Fitting an antibody Fv to an ASCH domain-containing protein

The surface our binder covered was formed by two helical stretches and the loops beside them, with leucine and isoleucine side chains lying among charged ones. It belonged to an ASCH domain-containing protein from Pseudomonadota, and the sequence may represent just one domain of that protein. However plausible they sound, the structures and binding effects here were all computed, and none was measured.

Our target: MMGSIDDFWLRCRARLAPDDPGDRYRVRRIGNAQKLSESLLGLIISGEKTGLFSNPDEILPRPTAAEYFVFTDFGGRPRCAVRLLEARLIRFADVGPGETACESPAARDVTAWREIHGGYWRRMREAEGGSFSEDMLLLFQRFEVIYAEPPPAG

Our starting Fv: VH: EVQLVESGGGLVQPGGSLRLSCAASGFKIILRIMHWVRQAPGKGLEWVASIYEAYRITSYADSVKGRFTISADTSKNTAYLQMNSLRAEDTAVYYCARLLEFFSYGGNPDAYWGQGTLVTVSS VL: DIQMTQSPSSLSASVGDRVTITCRASQSINDHLAWYQQKPGKAPKLLIYSASYLESGVPSRFSGSRSGTDFTLTISSLQPEDFATYYCQQDEDDPFTLTFGQGTKVEIK

The predicted pose of the binder on its target:
């Protein structure tokens, strides 16, 4: 049974006292299917994935450095809290090893990243009535985990 | 050109084991969802297992959970299906496939199937 | 889990007939349904993706349509090479689990 995200954030703050991150956080769902969400969150919590790319307009106002996020699984259950270390716009064509080094292990190679993420972004653009372009902007975000909880038993 | 070639089928007694292979060319299997689908003689298609090696995701049909293991060797670009504790109802042609993915909508989607490999479980 | 109920299980038809096969999903799957053709001893062949789009090289006599959770494959004028078994397949709710219909065998009358 999922607790409220506010309750999760309170547990995060209690754990981190006296380094309390405060009462402001934002929420992001990780992954667009439950098994993918579980895998990606596992990689984030283990420290193997320390960044992500998003549509710049997915969450408004755009995420910025120093903000706190609670990452949820596909079902909306809170799993970890992060502090953003970096957030910047980048053209798909300009993504390189400096950015992909933060991705999941299989996607750290730029060619692999382009194969995995090119398909994803093409689909997203087509669903929105647009088309994929190498010049399209992504929001690159780098983060550190500050608090995590295991998934509910299941 | 995308190709999938299954091997490893054969005759085995109940309780026995077999390992099927699916050699892929024309794409990197680590970057795609790979499936095993089986078809018993005279029956329909039944999904068996899937692997998305890039994210270490595996999934199994209830009928094979605990007995079958899907895996991949990315250096050989080959997926495997290890089948243990085989039963008569596991008798089927086993296909490996790279099918339409939820993530690959529109454009030029393709479905690729191997030729199939026959597994016969008989005493 | 989403159930796919395909009907009929078999049908007999003559060359030139209009043939209709249906697949019903137990809940919404949007347009995320494919139709496959399979001939004896061969792997399945994709005919229709996203409910209604013809795969490259598939004759225009094949068409697919959707009404809510009901999906239809239509062959407008059956040809000798169309005698085969047809399957629907979906993966909307879980791309790591495939669900096939039970199949429809189309036989010559």
């Amino acid at each position: 049974m999922m607790g409220s995200i506010d309750d999760f954030w309170l547990r995060c703050r209690a754990r981190l006292a006296p380094d309390d991150p405060g009462d402001r956080y934002r929420v992001r769902r990780i992954g667009n299917a439950q098994k993918l969400s579980e895998s990606l969150l596992g990689l984030i919590i283990s420290g193997e994935k320390t960044g992500l790319f998003s549509n710049p307009d997915e969450i408004l106002p755009r995420p910025t450095a120093a903000e706190y996020f609670v990452f949820t699984d596909f079902g909306g259950r809170p799993r970890c809290a992060v502090r953003l270390l970096e957030a910047r716009l980048i053209r798909f064509a300009d993504v390189g090893p400096g950015e992909t080094a933060c991705e999941s292990p299989a996607a750290r190679d730029v060619t692999a990243w382009r194969e995995i993420h090119g398909g994803y972004w093409r689909r997203m653009r087509e669903a929105e009535g647009g088309s994929f372009s190498e010049d399209m902007l992504l929001l690159f975000q780098r983060f550190e985990v500050i608090y995590a909880e295991p998934p509910p038993a299941g | 050109e995308v190709q999938l070639v299954e091997s490893g089928g054969g005759l085995v007694q109940p309780g026995g084991s077999l390992r099927l292979s699916c050699a892929a060319s024309g794409f990197k299997i680590i970057l795609r969802i790979m499936h095993w689908v089986r078809q018993a003689p005279g029956k329909g298609l039944e999904w068996v297992a899937s692997i998305y090696e890039a994210y270490r995701i595996t999934s199994y049909a209830d009928s094979v959970k605990g007995r079958f293991t899907i895996s991949a060797d990315t250096s050989k670009n080959t997926a495997y299906l290890q089948m243990n504790s085989l039963r008569a109802e596991d008798t089927a042609v086993y296909y490996c496939a790279r099918l339409l993915e939820f993530f690959s909508y529109g454009g030029n989607p393709d479905a690729y199937w191997g030729q199939g490999t026959l597994v016969t479980v008989s005493s | 889990d989403i159930q796919m109920t395909q009907s009929p299980s078999s049908l007999s038809a003559s060359v030139g007939d209009r043939v209709t096969i249906t697949c019903r999903a137990s809940q919404s799957i949007n347009d995320h349904l494919a139709w496959y053709q399979q001939k004896p001893g061969k792997a399945p062949k994709l005919l229709i993706y996203s409910a209604s789009y013809l795969e490259s090289g598939v004759p225009s006599r094949f068409s697919g349509s959707r009404s809510g959770t009901d999906f239809t494959l239509t062959i407008s004028s059956l040809q000798p090479e169309d005698f085969a078994t047809y399957y629907c397949q979906q993966d909307e709710d879980d791309p790591f689990t495939l669900t096939f219909g039970q199949g429809t065998k189309v036989e010559i009358k």

Binder residues are labelled HC for heavy chain or LC for light chain, and unlabelled residues belong to the target. Numbering runs sequentially along each chain, without an antibody numbering scheme.

At the outset, HC Tyr55 and HC Ile57 of CDR-H2 lay along the helix bearing Lys35, Leu36 and Ser39, while HC Thr58 made a backbone hydrogen bond with Lys35. CDR-L3 met Ala33, Lys35 and Leu36, and CDR-H1 reached the other helix, around Glu115. Each mutant was compared with the best design up to that point, which I call the parent sequence.

1. We began with HC L31Y/S59R/F103W. HC Leu31 in CDR-H1 had rested against Ala112, Glu115 and Ile116, HC Ser59 in CDR-H2 lay against Lys35, and HC Phe103 in CDR-H3 brushed Asn32, Leu36 and Arg123. When we put these mutations into the binder, predicted affinity fell sharply. The mutant could not be placed reliably on the target. All three side chains grew, and the arginine would have brought positive charge near Lys35, so crowding or repulsion was a possible cause.

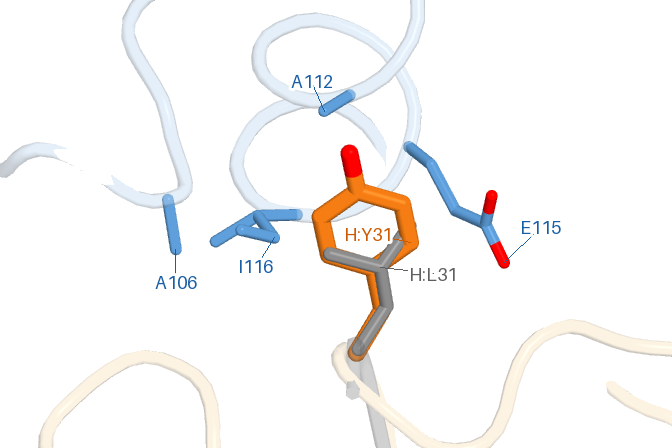
HC L31Y is laid onto the parent's pose near Ala112, Glu115 and Ile116, with the old side chain gray, the new one orange and the target's residues blue. These views use one predicted model apiece and draw its polar contacts as dashes; some don't hold up in repeat predictions, and the text doesn't count them.

2. Next came HC Y105F/G107E with LC D94E. In CDR-H3, HC Tyr105 had grazed Arg123 and HC Gly107 had no lasting contact; neither did LC Asp94 in CDR-L3. Relative to the parent sequence, these mutations greatly weakened the modelled association. No dependable pose emerged. Replacing a glycine restricts the backbone, which might have disturbed this loop, but contacts offered no explanation.

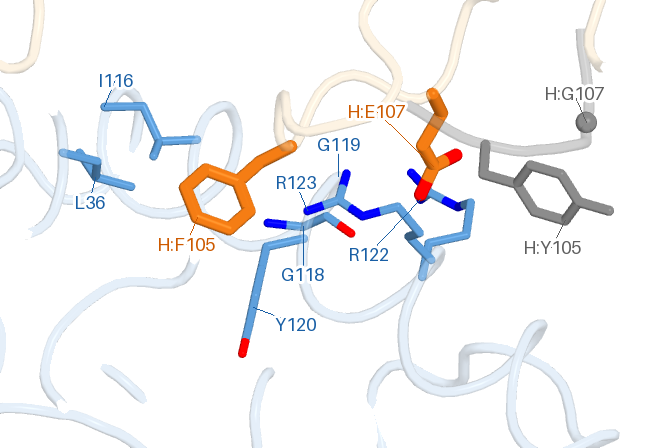
HC Y105F/G107E is overlaid on the parent's pose, with Leu36, Ile116, Tyr120 and Arg123 among the residues drawn.

3. This mutant combined HC F102P/G107E with LC D94E. Of the original residues, only HC Phe102 in CDR-H3 had reached the target, lightly touching Arg123. Carrying these mutations, the binder was predicted to be severely impaired in binding. Its position on the target was uncertain. Gaining a proline while losing a glycine could have constrained CDR-H3 awkwardly in this background, although the light chain had changed too.

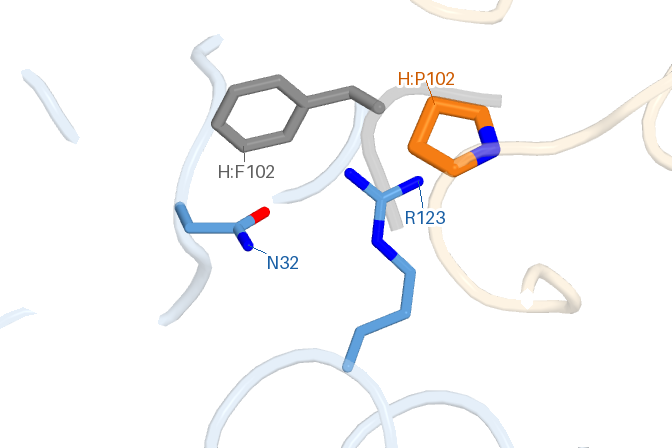
HC F102P is shown with Asn32 and Arg123.

4. We then tried HC K28R with LC D94E/P95N. HC Lys28 in CDR-H1 and LC Asp94 had made no stable contact, whereas LC Pro95 sat against Ala33. From what the model said, the combination likely diminished binding by a wide margin, and it gave no trustworthy pose. Two of the swaps preserved charge. The third traded a rigid, nonpolar ring for a flexible, polar residue, making it a reasonable but unproven suspect.

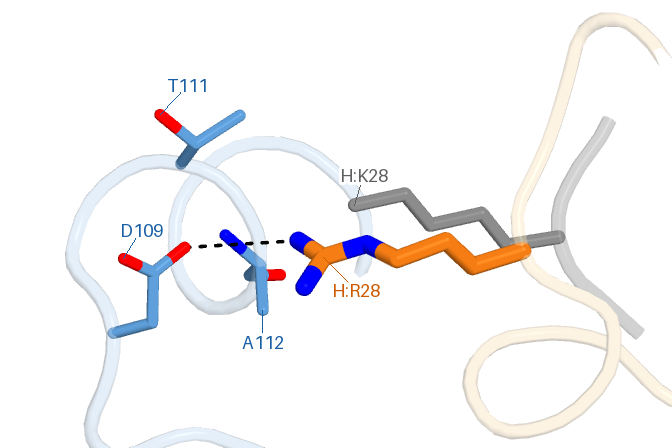
HC K28R is shown beside Asp109, Thr111 and Ala112.

5. Here the mutations were HC R32Y/S104L and LC D94E. HC Arg32 in CDR-H1 had skimmed Glu115, HC Ser104 in CDR-H3 had skimmed Arg123, and LC Asp94 had no regular partner. When we introduced them, predicted affinity fell. The complex was again too uncertain to read. Leucine may have been a poor neighbor for the charged Arg123, but its effect could not be separated from the others.

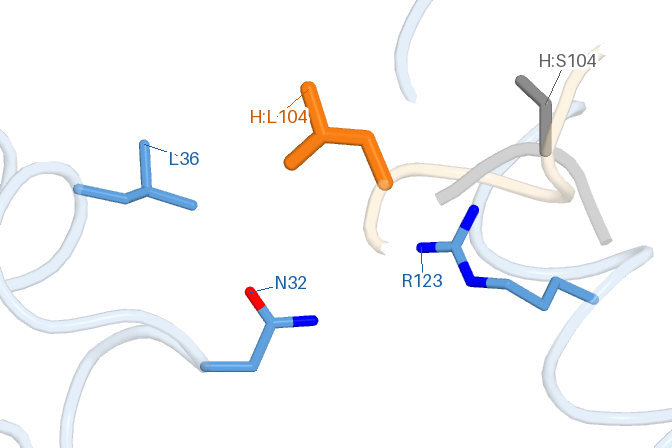
HC S104L is superimposed on the parent's pose near Asn32, Leu36 and Arg123.

6. We turned to HC R56K/F103Y with LC F96L. HC Arg56 in CDR-H2 had no consistent contact, HC Phe103 was in light contact with Asn32, Leu36 and Arg123, and LC Phe96 leaned on Lys35 and Leu36. Relative to the parent sequence, this set markedly weakened the computed association. No convincing pose was found. The smaller leucine may have covered Leu36 less well, or the added hydroxyl may have been hard to accommodate.

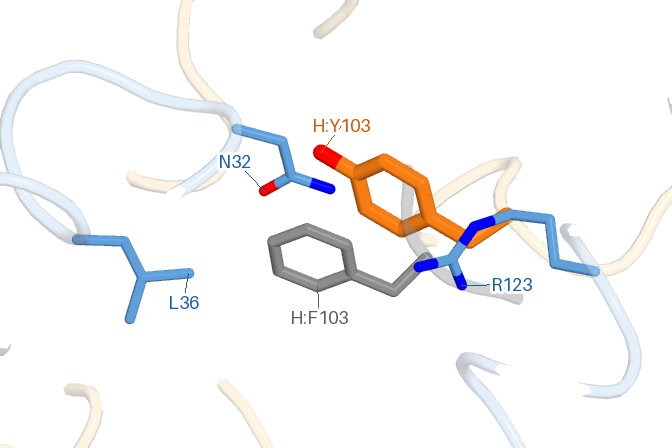
HC F103Y is laid onto the parent's pose with Asn32, Leu36 and Arg123.

7. The next mutant was HC Y52F/I57M with LC P95A. HC Tyr52 in CDR-H2 had just reached Ile116, HC Ile57 lay across Lys35, Leu36 and Ser39, and LC Pro95 met Ala33. Carrying these mutations, the binder was expected to bind far less well. It could not be positioned with confidence. Methionine and alanine are more flexible than the residues they replaced, so two established contacts may have loosened together.

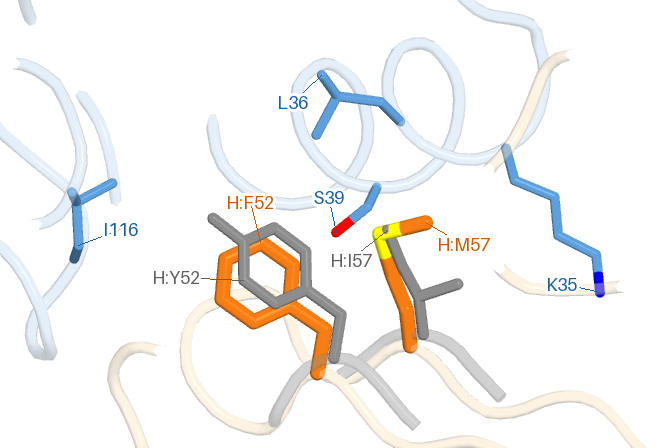
HC Y52F/I57M is shown with Lys35, Leu36, Ser39 and Ile116.

8. We paired HC Y105F with LC D94E, replacing the tyrosine that grazed Arg123 and the aspartate that had no steady partner. From what the model said, the pair likely diminished binding. HC Phe105 settled against Ile116 and His117, while LC Glu94 still found no partner, so the contacts did not explain the loss. Mutant 2 differed only by also having HC G107E and fared worse, suggesting that this glutamate was a burden in that background.

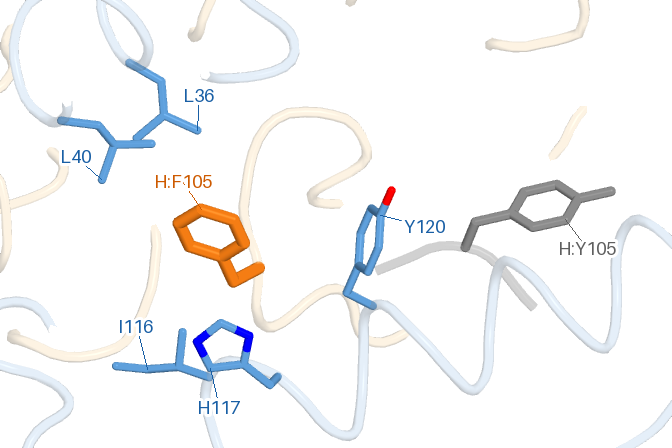
HC Y105F is shown near Leu36, Ile116, His117 and Tyr120, with the parent laid onto the mutant's pose.

9. HC F102V/Y105G replaced two aromatic residues of CDR-H3, each of which had made only glancing contact with Arg123. When we put these mutations into the binder, predicted affinity rose, and this mutant became the parent sequence. The pose shifted. HC Val102 lay against Leu36 and made a backbone hydrogen bond with Asn32, HC Gly105 made one with Arg123, and HC Tyr55 now reached Leu43. Shedding two loosely engaged rings perhaps let the loop settle closer, though neither mutation was tested alone.

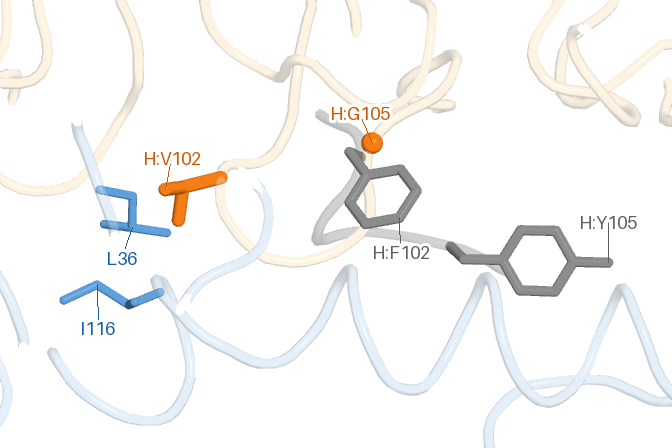
HC F102V/Y105G is shown near Leu36 and Ile116, with the previous binder laid onto the new pose.

10. On that background we tried HC Y55H with LC H32Y. HC Tyr55 had covered Leu36, Leu40, Leu43 and Ser104 and made a backbone hydrogen bond with Ser39; LC His32 in CDR-L1 had no persistent contact. Relative to the parent sequence, the pair drastically weakened the predicted association, leaving no reliable pose. A smaller, more polar histidine probably suited the leucine patch poorly, although the light-chain mutation may have contributed.

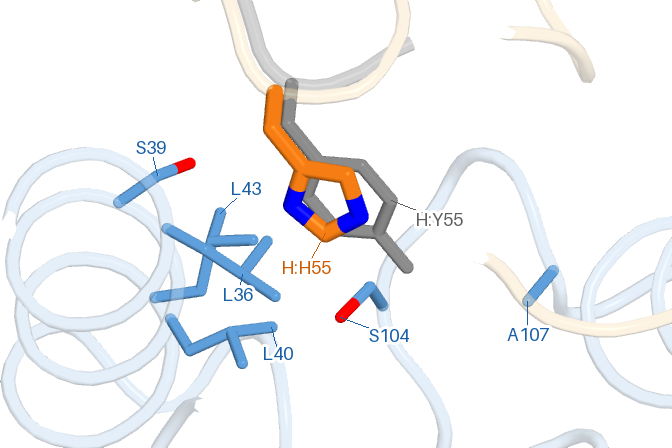
HC Y55H is overlaid on the parent's pose among Leu36, Ser39, Leu40, Leu43 and Ser104.

11. Then came HC S59F with LC Y49F. HC Ser59 by now only brushed Lys35, and LC Tyr49, a framework residue, was hydrogen-bonded to Glu126. Carrying both mutations, the binder was heavily impaired in modelled binding. Its placement was unresolved. Phenylalanine lacks the hydroxyl that the Glu126 bond presumably needed, and a large ring at HC position 59 may have crowded the interface, as the arginine might have in mutant 1.

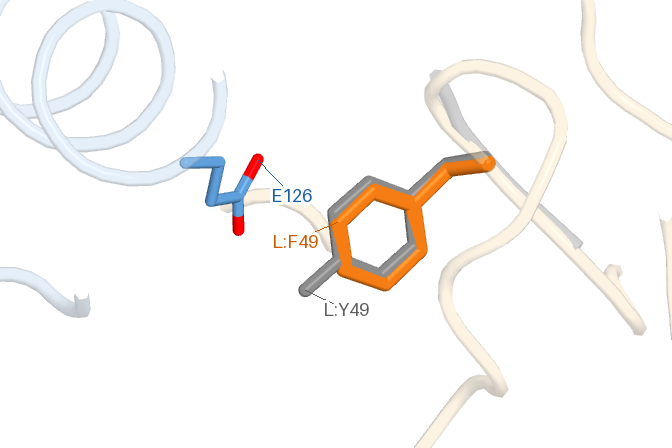
LC Y49F is superimposed on the parent's pose beside Glu126.

12. We next examined HC K28R/V102P/G105F. HC Lys28 had no stable contact, HC Val102 touched Leu36 and had its backbone bond with Asn32, and HC Gly105 had its own with Arg123. From what the model said, these mutations likely enhanced binding, and all were carried forward. HC Arg28 lay against Ala112 and formed a salt bridge with Glu115, while HC Arg32 lost its own bridge and packing there. HC Phe105 met Asn32 and Ala33, and HC Pro102 had no steady contact. The new packing may have outweighed the lost hydrogen bonds. Each incoming residue had appeared in a losing mutant, so context evidently mattered.

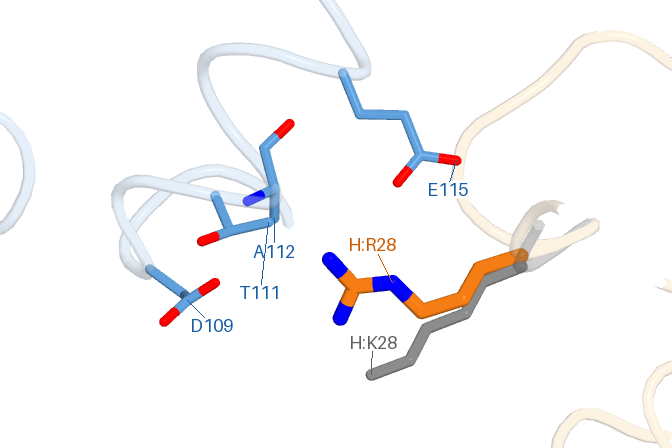
HC K28R is shown with Asp109, Thr111, Ala112 and Glu115.

13. This mutant was HC R32Y/Y52W/G107E. The outgoing residues had only light contacts: HC Arg32 with Glu115, HC Tyr52 with Ile116, and HC Gly107 with Arg123. When we added these mutations, predicted affinity rose, giving a new parent sequence. HC Tyr32 both rested on Glu115 and hydrogen-bonded to it, and the broad ring of HC Trp52 reached Leu36. With HC Arg28 already supplying positive charge, tyrosine may have complemented Glu115 better than a second arginine. HC Glu107 had no lasting contact and may simply have been tolerated here.

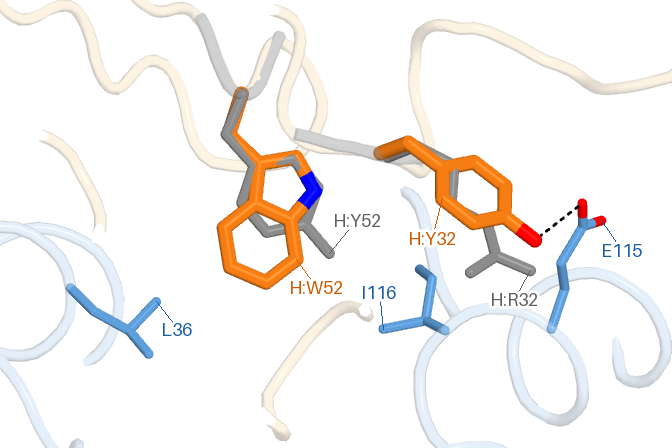
HC R32Y/Y52W is shown with Leu36, Glu115 and Ile116.

14. LC D94E/L98V altered two CDR-L3 residues, neither in steady contact with the target. Relative to the parent sequence, the pair greatly weakened the computed association. No credible pose remained. Direct contacts could not account for this, but a change in the loop supporting LC Pro95 and LC Phe96 might. Every mutant containing LC D94E lost, though it never appeared alone.

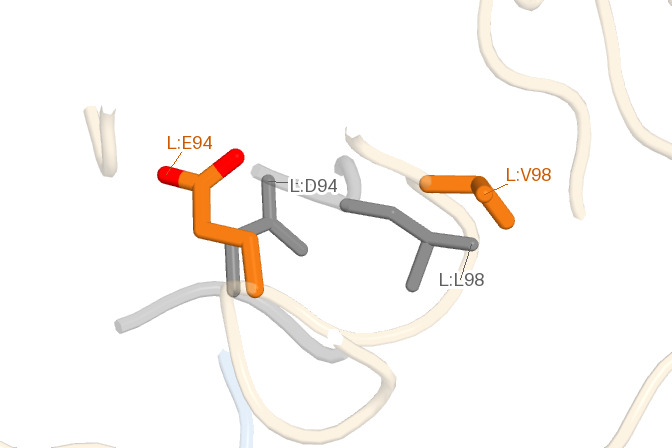
LC D94E/L98V is shown, with no target residue close enough to be drawn.

The best design was therefore mutant 13, with a confidently modelled interface and far better predicted binding than the start. Overall it carried HC K28R/R32Y/Y52W/F102P/Y105F/G107E and an unchanged light chain.

Its sequence: VH: EVQLVESGGGLVQPGGSLRLSCAASGFRIILYIMHWVRQAPGKGLEWVASIWEAYRITSYADSVKGRFTISADTSKNTAYLQMNSLRAEDTAVYYCARLLEPFSFGENPDAYWGQGTLVTVSS VL: DIQMTQSPSSLSASVGDRVTITCRASQSINDHLAWYQQKPGKAPKLLIYSASYLESGVPSRFSGSRSGTDFTLTISSLQPEDFATYYCQQDEDDPFTLTFGQGTKVEIK

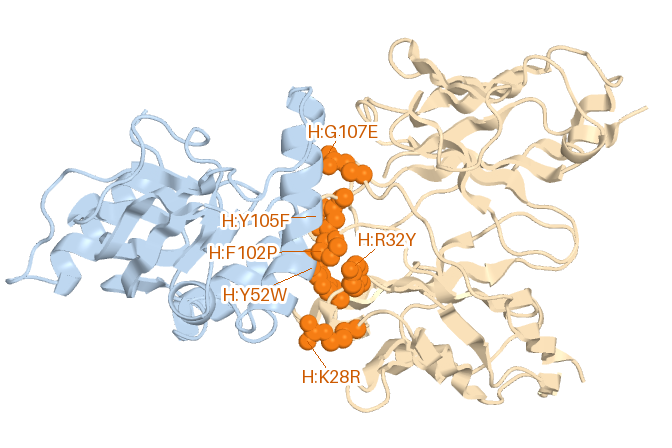
The whole final complex is shown with the target pale blue, the binder pale orange and the side chains that differ from the start as orange spheres.

So what did this target want? The predictions favored nonpolar and aromatic cover for Leu36, supplied by HC Trp52, HC Tyr55, HC Ile57, HC Phe103 and HC Phe105. Ile116 was likewise met by HC Leu31, HC Pro102 and HC Phe103, the last also reaching His117 and Tyr120. Glu115 was served by a positive charge and a hydrogen-bond donor, HC Arg28 and HC Tyr32. Backbone hydrogen bonds tied HC Tyr55 to Ser39, HC Thr58 to Lys35 and HC Phe103 to Asn32, while LC Pro95 and LC Phe96 rested against Ala33 and Lys35, respectively.

The predictions argued against larger side chains at HC positions 31, 59 and 103, a smaller polar ring at HC position 55, removal of the LC Tyr49 hydroxyl, and even conservative changes to CDR-L3. Those warnings all came from combined mutations, and several residues that lost in one combination belonged to the best design in another.